Editing a minibinder against a Sandaracinus thioesterase

The target was a thioesterase from Sandaracinus sp.

Target sequence: MGIEMGVEDGAVLATMRYGDRLIGNFVHRALHGGTLGALLESAAVFELLHAGRGETLPRIVNITVEYLRSASDRDTYASASLVKVGRRVANVRAIAWQDDPSRPVASAHCHFLV

Starting binder: SEELLDELADRVIEVAGLDPDDADDIREILRDTVDRLVAAGPQPSPEGYNVFLRIGEGDRTLDINLTYTPEEANNPEALLRELIRAVDEQAAQ

Predicted complex (target, then binder):
Amino acid sequence: MGIEMGVEDGAVLATMRYGDRLIGNFVHRALHGGTLGALLESAAVFELLHAGRGETLPRIVNITVEYLRSASDRDTYASASLVKVGRRVANVRAIAWQDDPSRPVASAHCHFLV
Amino acid sequence: SEELLDELADRVIEVAGLDPDDADDIREILRDTVDRLVAAGPQPSPEGYNVFLRIGEGDRTLDINLTYTPEEANNPEALLRELIRAVDEQAAQ
């Protein structure tokens, strides 16, 4: 999976470049749904680690992905934010977009054991 | 409703190979997941399903493509039954 991780304006940004053999749908040039899920999970893990949760390695238990809009054959971005950090469970929300983060193509909620 | 949540958690732990010592935390995660699905409601999806749910880690995951109705979204008990059915179907594969 060709996912690049970085920080932009103090926030985590995951980028999935078009052209890294991420187009699996032979009927039209839409991104495969599983690759959006992987992008969202990557952003969530990175956000948790970037926020200083690296003392113990987090264990993902659950990702729930909602597919909101069709993704095109373009670069796709994702960011994540902590929703709740309890003693044992962390909840992280991620969104993925292509043109406009206010119009995401998918969103996810991830639960980690920490 | 708590009985169904307990049943779902037990089935998920068994099928995904999760640690039974984490059962209370897994139950809480599943409760939060159901609550979010109820709040969000069913949505159209370009992938042909409303929601993709993955539980577990590594090579041993329970992957569920869930399509649910507005009636199920307004009835958490019905949604729990659909989730248990989906887990059982994947376990049978």
């Amino acid at each position: 999976m060709g996912i690049e991780m970085g920080v932009e304006d103090g926030a985590v940004l995951a980028t999935m470049r078009y052209g890294d053999r991420l187009i699996g749908n032979f009927v039209h040039r839409a991104l495969h749904g599983g690759t959006l899920g992987a992008l969202l999970e990557s952003a969530a893990v990175f956000e948790l680690l970037h926020a200083g949760r690296g003392e113990t390695l987090p264990r993902i238990v659950n990702i729930t992905v909602e597919y909101l809009r069709s993704a095109s054959d373009r670069d796709t971005y994702a960011s994540a934010s902590l929703v709740k950090v309890g003693r044992r469970v962390a909840n992280v929300r991620a969104i993925a977009w292509q043109d406009d983060p206010s119009r995401p193509v998918a969103s996810a909620h991830c639960h980690f054991l920490v | 409703s708590e009985e169904l949540l307990d049943e779902l958690a037990d089935r998920v732990i068994e099928v995904a190979g999760l640690d039974p010592d984490d059962a209370d935390d897994i139950r809480e995660i599943l409760r939060d997941t159901v609550d979010r699905l109820v709040a969000a409601g069913p949505q159209p999806s370009p992938e042909g399903y409303n929601v993709f749910l993955r539980i577990g880690e590594g090579d041993r995951t329970l992957d569920i493509n869930l399509t649910y109705t507005p009636e199920e979204a307004n009835n958490p008990e019905a949604l729990l039954r659909e989730l248990i059915r989906a887990v059982d179907e994947q376990a049978a594969q």

All structures here were computer models, and every effect on binding was predicted from them rather than measured.

The first variant was E47R+N50Y+V51I. Binder Glu47, in a loop, grazed target Leu31, His32 and Gly33, while Asn50 and Val51, on the binder's first strand, lay loosely along target Thr64 to Tyr67. These edits made predicted binding far inferior to that of the reference, meaning the best design so far. No reliable pose emerged, and no single edit could be blamed.

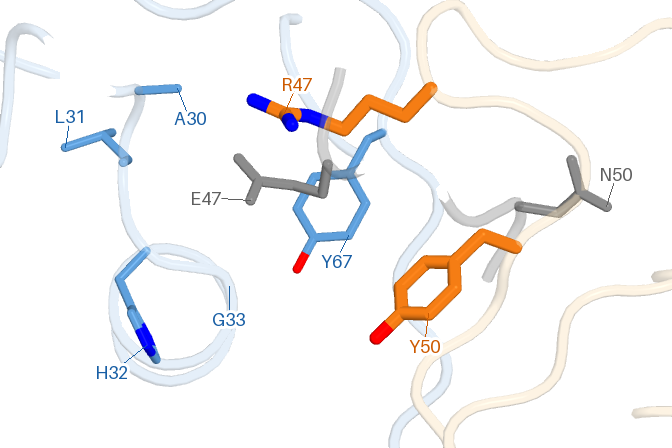
N50Y and E47R near target Leu31, His32 and Tyr67, with old side chains gray, new ones orange and target residues blue. The close-ups each come from a single predicted structure, whose polar contacts are dashed; the text counts only contacts that most of the models share.

V51F changed the binder valine that brushed target Thr64, Val65 and Glu66. Modelled association deteriorated. The binder could not be placed with confidence, perhaps because the ring was too bulky there.

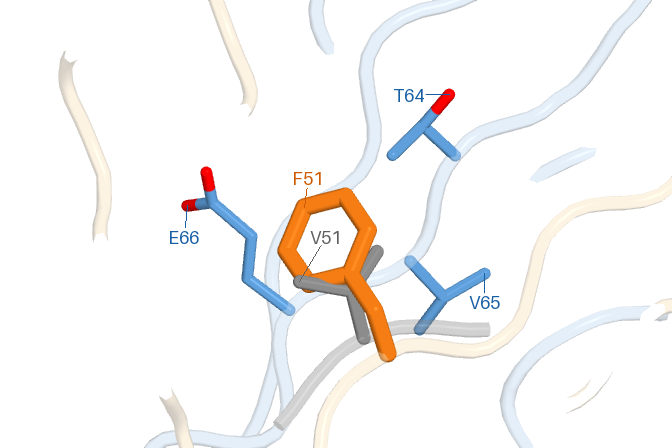
V51F beside target Thr64, Val65 and Glu66.

I29T replaced an isoleucine on the binder's second helix that rested against target Val61, Asn62, Val89 and His111. It produced much weaker predicted binding. No dependable pose remained, and a smaller, polar side chain probably covered this partly hydrophobic patch poorly.

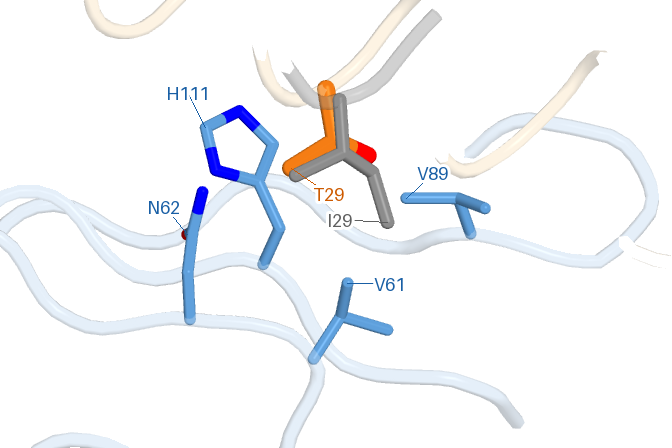
I29T with target Val61, Asn62, Val89 and His111.

In F52W+G56M, binder Phe52 had packed against target Val65 and Tyr67, and the backbones of Phe52 and Gly56 had paired with target Val65 and Val61 respectively. The predicted consequence for complex formation was negligible, and the reference stayed. The pose shifted, however: binder Trp52 paired with target Ile63 and touched Gly37, while binder Met56 paired with target Arg59. The strand apparently slid into a comparable register.

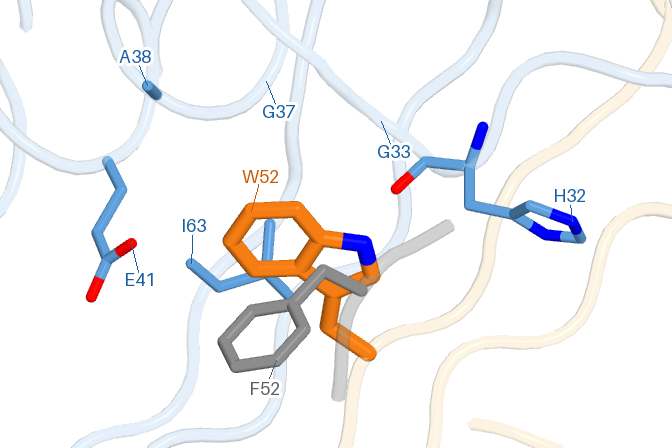
F52W near target Gly37 and Ile63, with the old binder laid onto the new pose.

N50P replaced the binder asparagine that skimmed target Val65, Glu66 and Tyr67. It was predicted to benefit binding and entered the reference. Binder Pro50 packed against target Tyr67 and formed a backbone hydrogen bond with it. Binder Leu37 and Tyr49 gained contacts with target Glu66, though some others lapsed. Proline restricts the backbone and may have held its carbonyl ready for pairing.

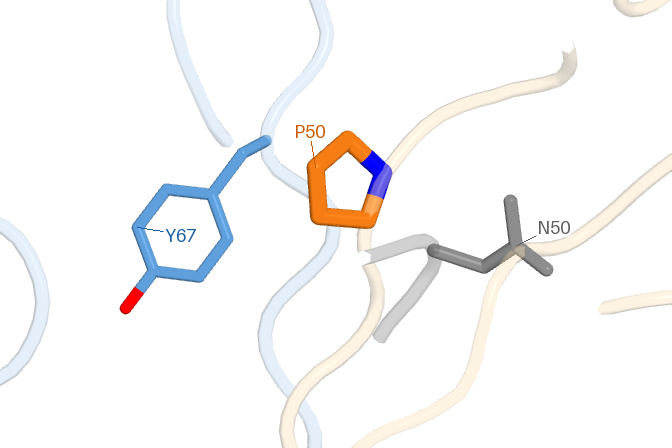
N50P beside target Tyr67.

P46A+P50V+E57D changed that proline, the binder's loop residue Pro46, which had no lasting contact, and binder Glu57, which salt-bridged target Arg59 and touched Val61. The prediction amounted to a large setback. No convincing pose formed, possibly because proline's rigidity was lost, though the edits were not separated.

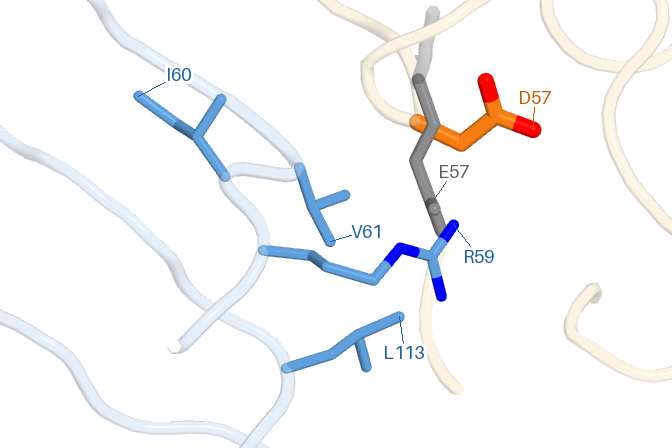
E57D near target Arg59 and Val61.

In D32V+L53Y+E57D, binder Asp32 had hydrogen-bonded from the helix to target Asn91 and His111, binder Leu53 had grazed target Asn62 to Thor64, and binder Glu57 had paired with target Arg59. Binding was predicted to be far inferior to the reference. The pose was uncertain, and valine's inability to keep those hydrogen bonds was one possible cause.

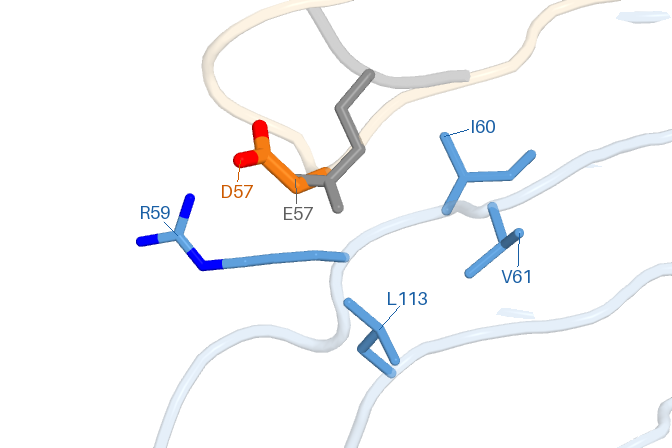
E57D with target Arg59, Ile60, Val61 and Leu113.

F52V+R54L altered the middle of the binder strand, where Phe52 paired with and packed against target Val65, and binder Arg54 made backbone hydrogen bonds to target Asn62 and Ile63. Computed association deteriorated sharply. The model gave no trustworthy placement, suggesting that side chains mattered even where pairing ran through the backbone.

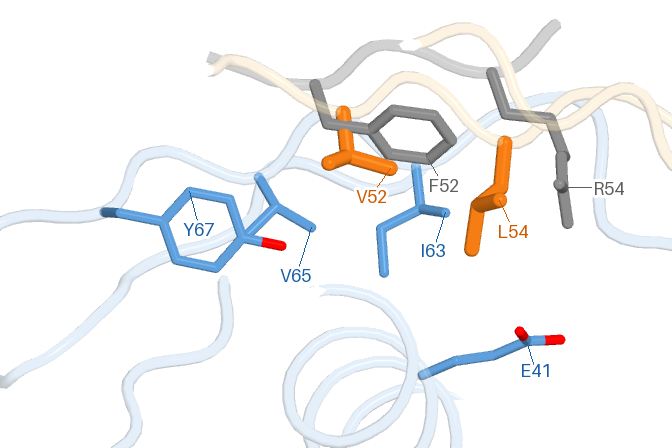
R54L and F52V near target Glu41, Ile63, Val65 and Tyr67.

D32Y+V51F put rings in place of binder Asp32, bonded to target Asn91 and His111, and binder Val51, now resting on target Glu66. The result was much weaker predicted binding. No pose was well supported. V51F had already hurt alone, and tyrosine may have added crowding.

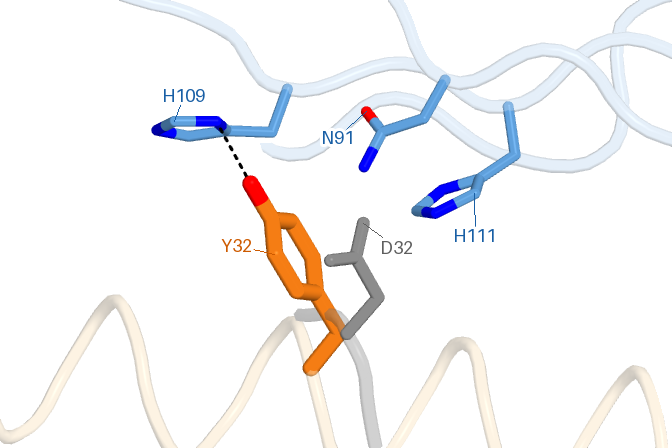
D32Y with target Asn91, His109 and His111.

P50I+L53S replaced binder Pro50, paired with target Tyr67, and the lightly engaged binder Leu53. For complex formation, this meant a large predicted loss. Binder Ile50 kept the contacts with target Tyr67, and binder Ser53 hydrogen-bonded to target Asn62 and Thor64, but packing on target Val65, Glu66 and His111 was reduced. The new hydrogen bonds apparently could not make up for lost packing or rigidity.

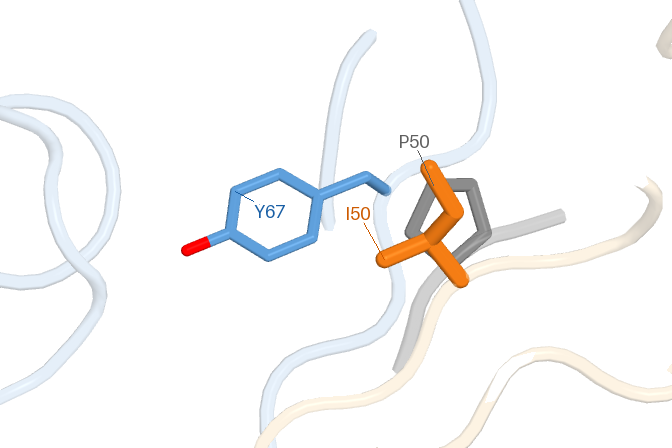
P50I beside target Tyr67.

G56I added a side chain where binder Gly56 paired with the backbone of target Val61. It was predicted to be very harmful to binding. With no credible pose, the cause was unclear, though the branched residue may have fitted poorly among its existing neighbours.

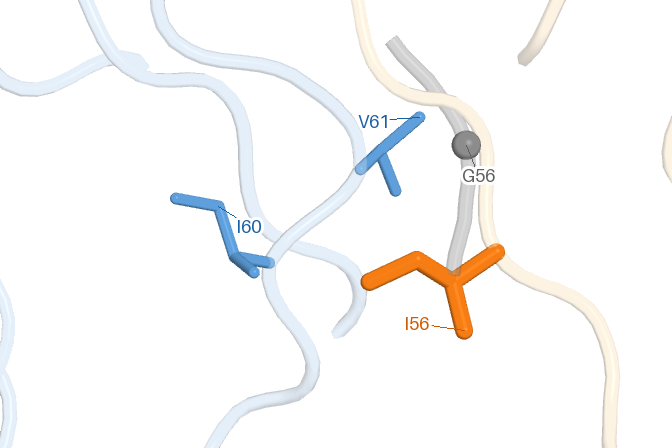
G56I beside target Ile60 and Val61.

D32H+L53N changed binder Asp32, the partner of target Asn91 and His111, and binder Leu53, loosely beside target Asn62 to Thor64. The computed outcome was a major setback. Placement was unreliable, perhaps reflecting the loss of the small acid, the nonpolar leucine or both.

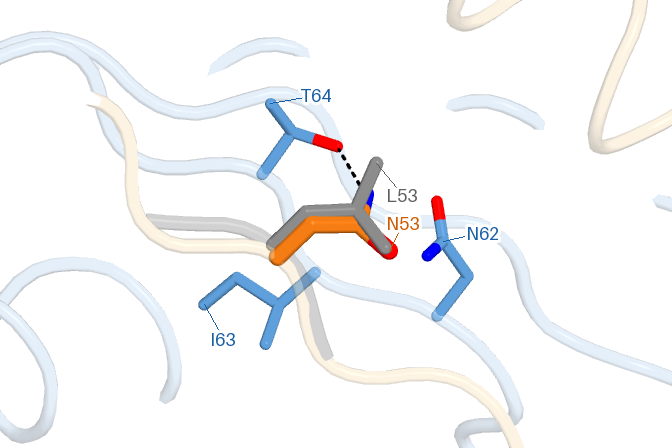
L53N with target Asn62, Ile63 and Thor64.

In I29L+Y49M, binder Ile29 had touched target Asn62 and His111, while binder Tyr49 had hydrogen-bonded to target Glu66 and leaned on Leu68. Predicted binding was on par with the reference, which was retained. Binder Leu29 met target Val89 and His111, and binder Met49 met target Glu66 and Tyr67. Unlike threonine, leucine presumably preserved the helix's hydrophobic contact.

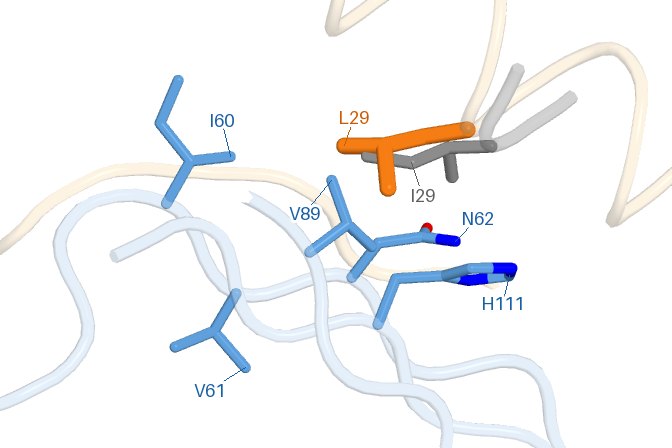
I29L near target Asn62, Val89 and His111.

I55W+G56I enlarged binder Ile55, which only brushed target Val61 and Asn62, and binder Gly56, paired with target Val61. Modelled association improved, and both edits joined N50P in the reference. Binder Trp55 packed against target Val61 and Asn62, while binder Ile56 kept the backbone bond and covered target Ile60. Since G56I alone had fared badly on the same background, tryptophan made the difference, perhaps by seating the strand so that isoleucine fitted. I55W was never tried alone.

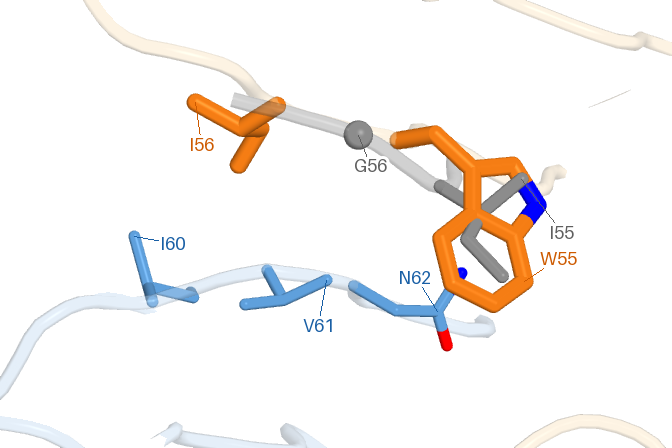
G56I and I55W with target Ile60, Val61 and Asn62.

A40D+P44I+Y49R changed binder Ala40 in the helix, Pro44 in the loop and Tyr49 on the strand, none of which steadily touched the target in this reference. The combination was predicted to benefit binding, and all three edits were carried forward. Binder Arg49 salt-bridged target Glu66 and packed against Leu68, a plausible but unisolated source of the gain. Binder Ile44 made no steady contact, binder Asp40 sat near the like charge of target Glu66, and binder Asp32 lost its hydrogen bonds.

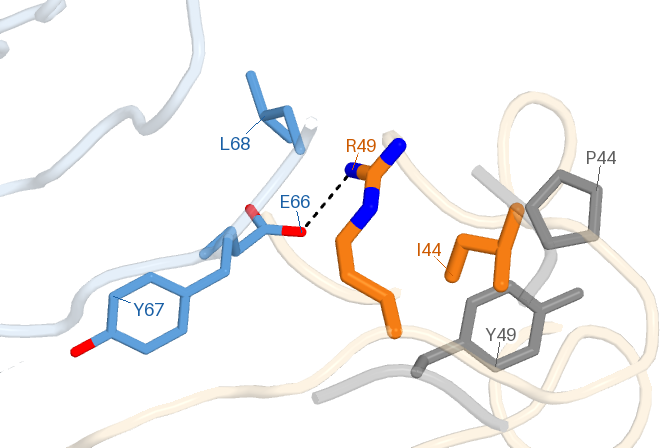
Y49R and P44I with target Glu66, Tyr67 and Leu68.

D22H removed a binder loop aspartate that salt-bridged target Arg59 and Arg88. The change was neutral in the prediction and was not kept. Binder His22 lay against target Leu113, and binder Arg36 regained a hydrogen bond to target His109, possibly offsetting the lost charge pairs.

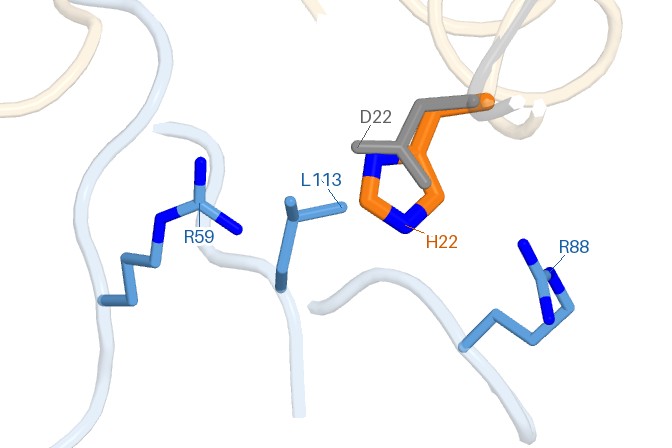
D22H with target Arg59, Arg88 and Leu113.

L53V+E57D shortened binder Leu53, now packed against target Thor64, and binder Glu57, the partner of target Arg59. Expected binding matched the reference, which stayed. Binder Val53 still touched target Thor64, whereas binder Asp57 had no stable contact, suggesting that this salt bridge was dispensable here.

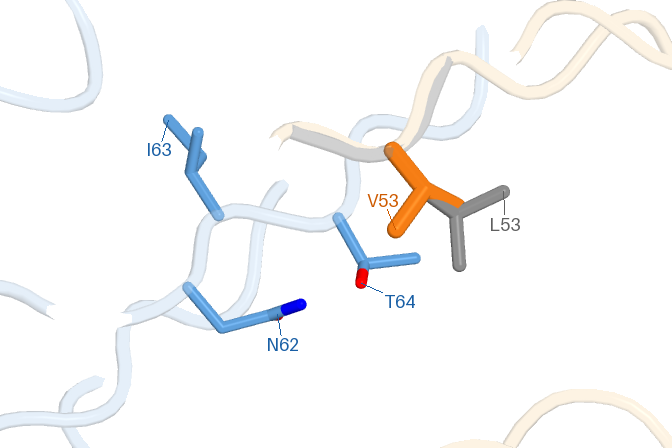
L53V beside target Asn62, Ile63 and Thor64.

E28Y replaced a glutamate on the binder helix that rested on target Val89. Predicted association held steady, and the edit was not adopted. Binder Tyr28 touched the same valine, so the ring probably added little, and the return of binder Asp32's hydrogen bonds brought no evident gain.

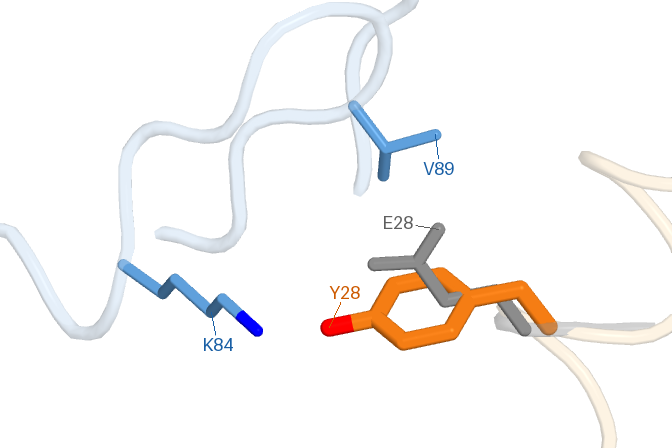
E28Y near target Lys84 and Val89.

The best design overall carried A40D+P44I+Y49R+N50P+I55W+G56I. It was predicted to bind far better than the start, with a confidently modelled interface.

Final binder: SEELLDELADRVIEVAGLDPDDADDIREILRDTVDRLVADGPQISPEGRPVFLRWIEGDRTLDINLTYTPEEANNPEALLRELIRAVDEQAAQ

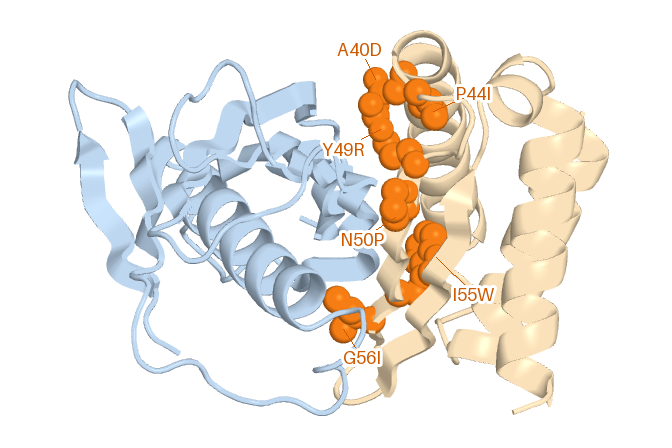
The final complex, with the target pale blue, the binder pale orange and side chains that differ from the start as orange spheres.

The predictions favored a binder strand paired backbone to backbone with target Val61, Ile63, Val65 and Tyr67, through binder positions 56, 54, 52 and 50. On the binder, they favored proline at 50, an aromatic at 52, a modest nonpolar residue at 53, and tryptophan at 55 together with isoleucine at 56. Arginine at 49, facing target Glu66, belonged to a favored combination. The binder helix did best with isoleucine or leucine at 29, against target Val89 and His111, while the salt bridges from binder positions 22 and 57 each looked replaceable in the best design.

The binder edits the predictions argued against were threonine at 29, phenylalanine at 51 and isoleucine at 56 without the neighbouring tryptophan. Replacing binder Asp32, Pro50 or Arg54, shrinking Phe52, or putting a polar or aromatic residue at 53 also looked risky, although those edits were only seen in combinations.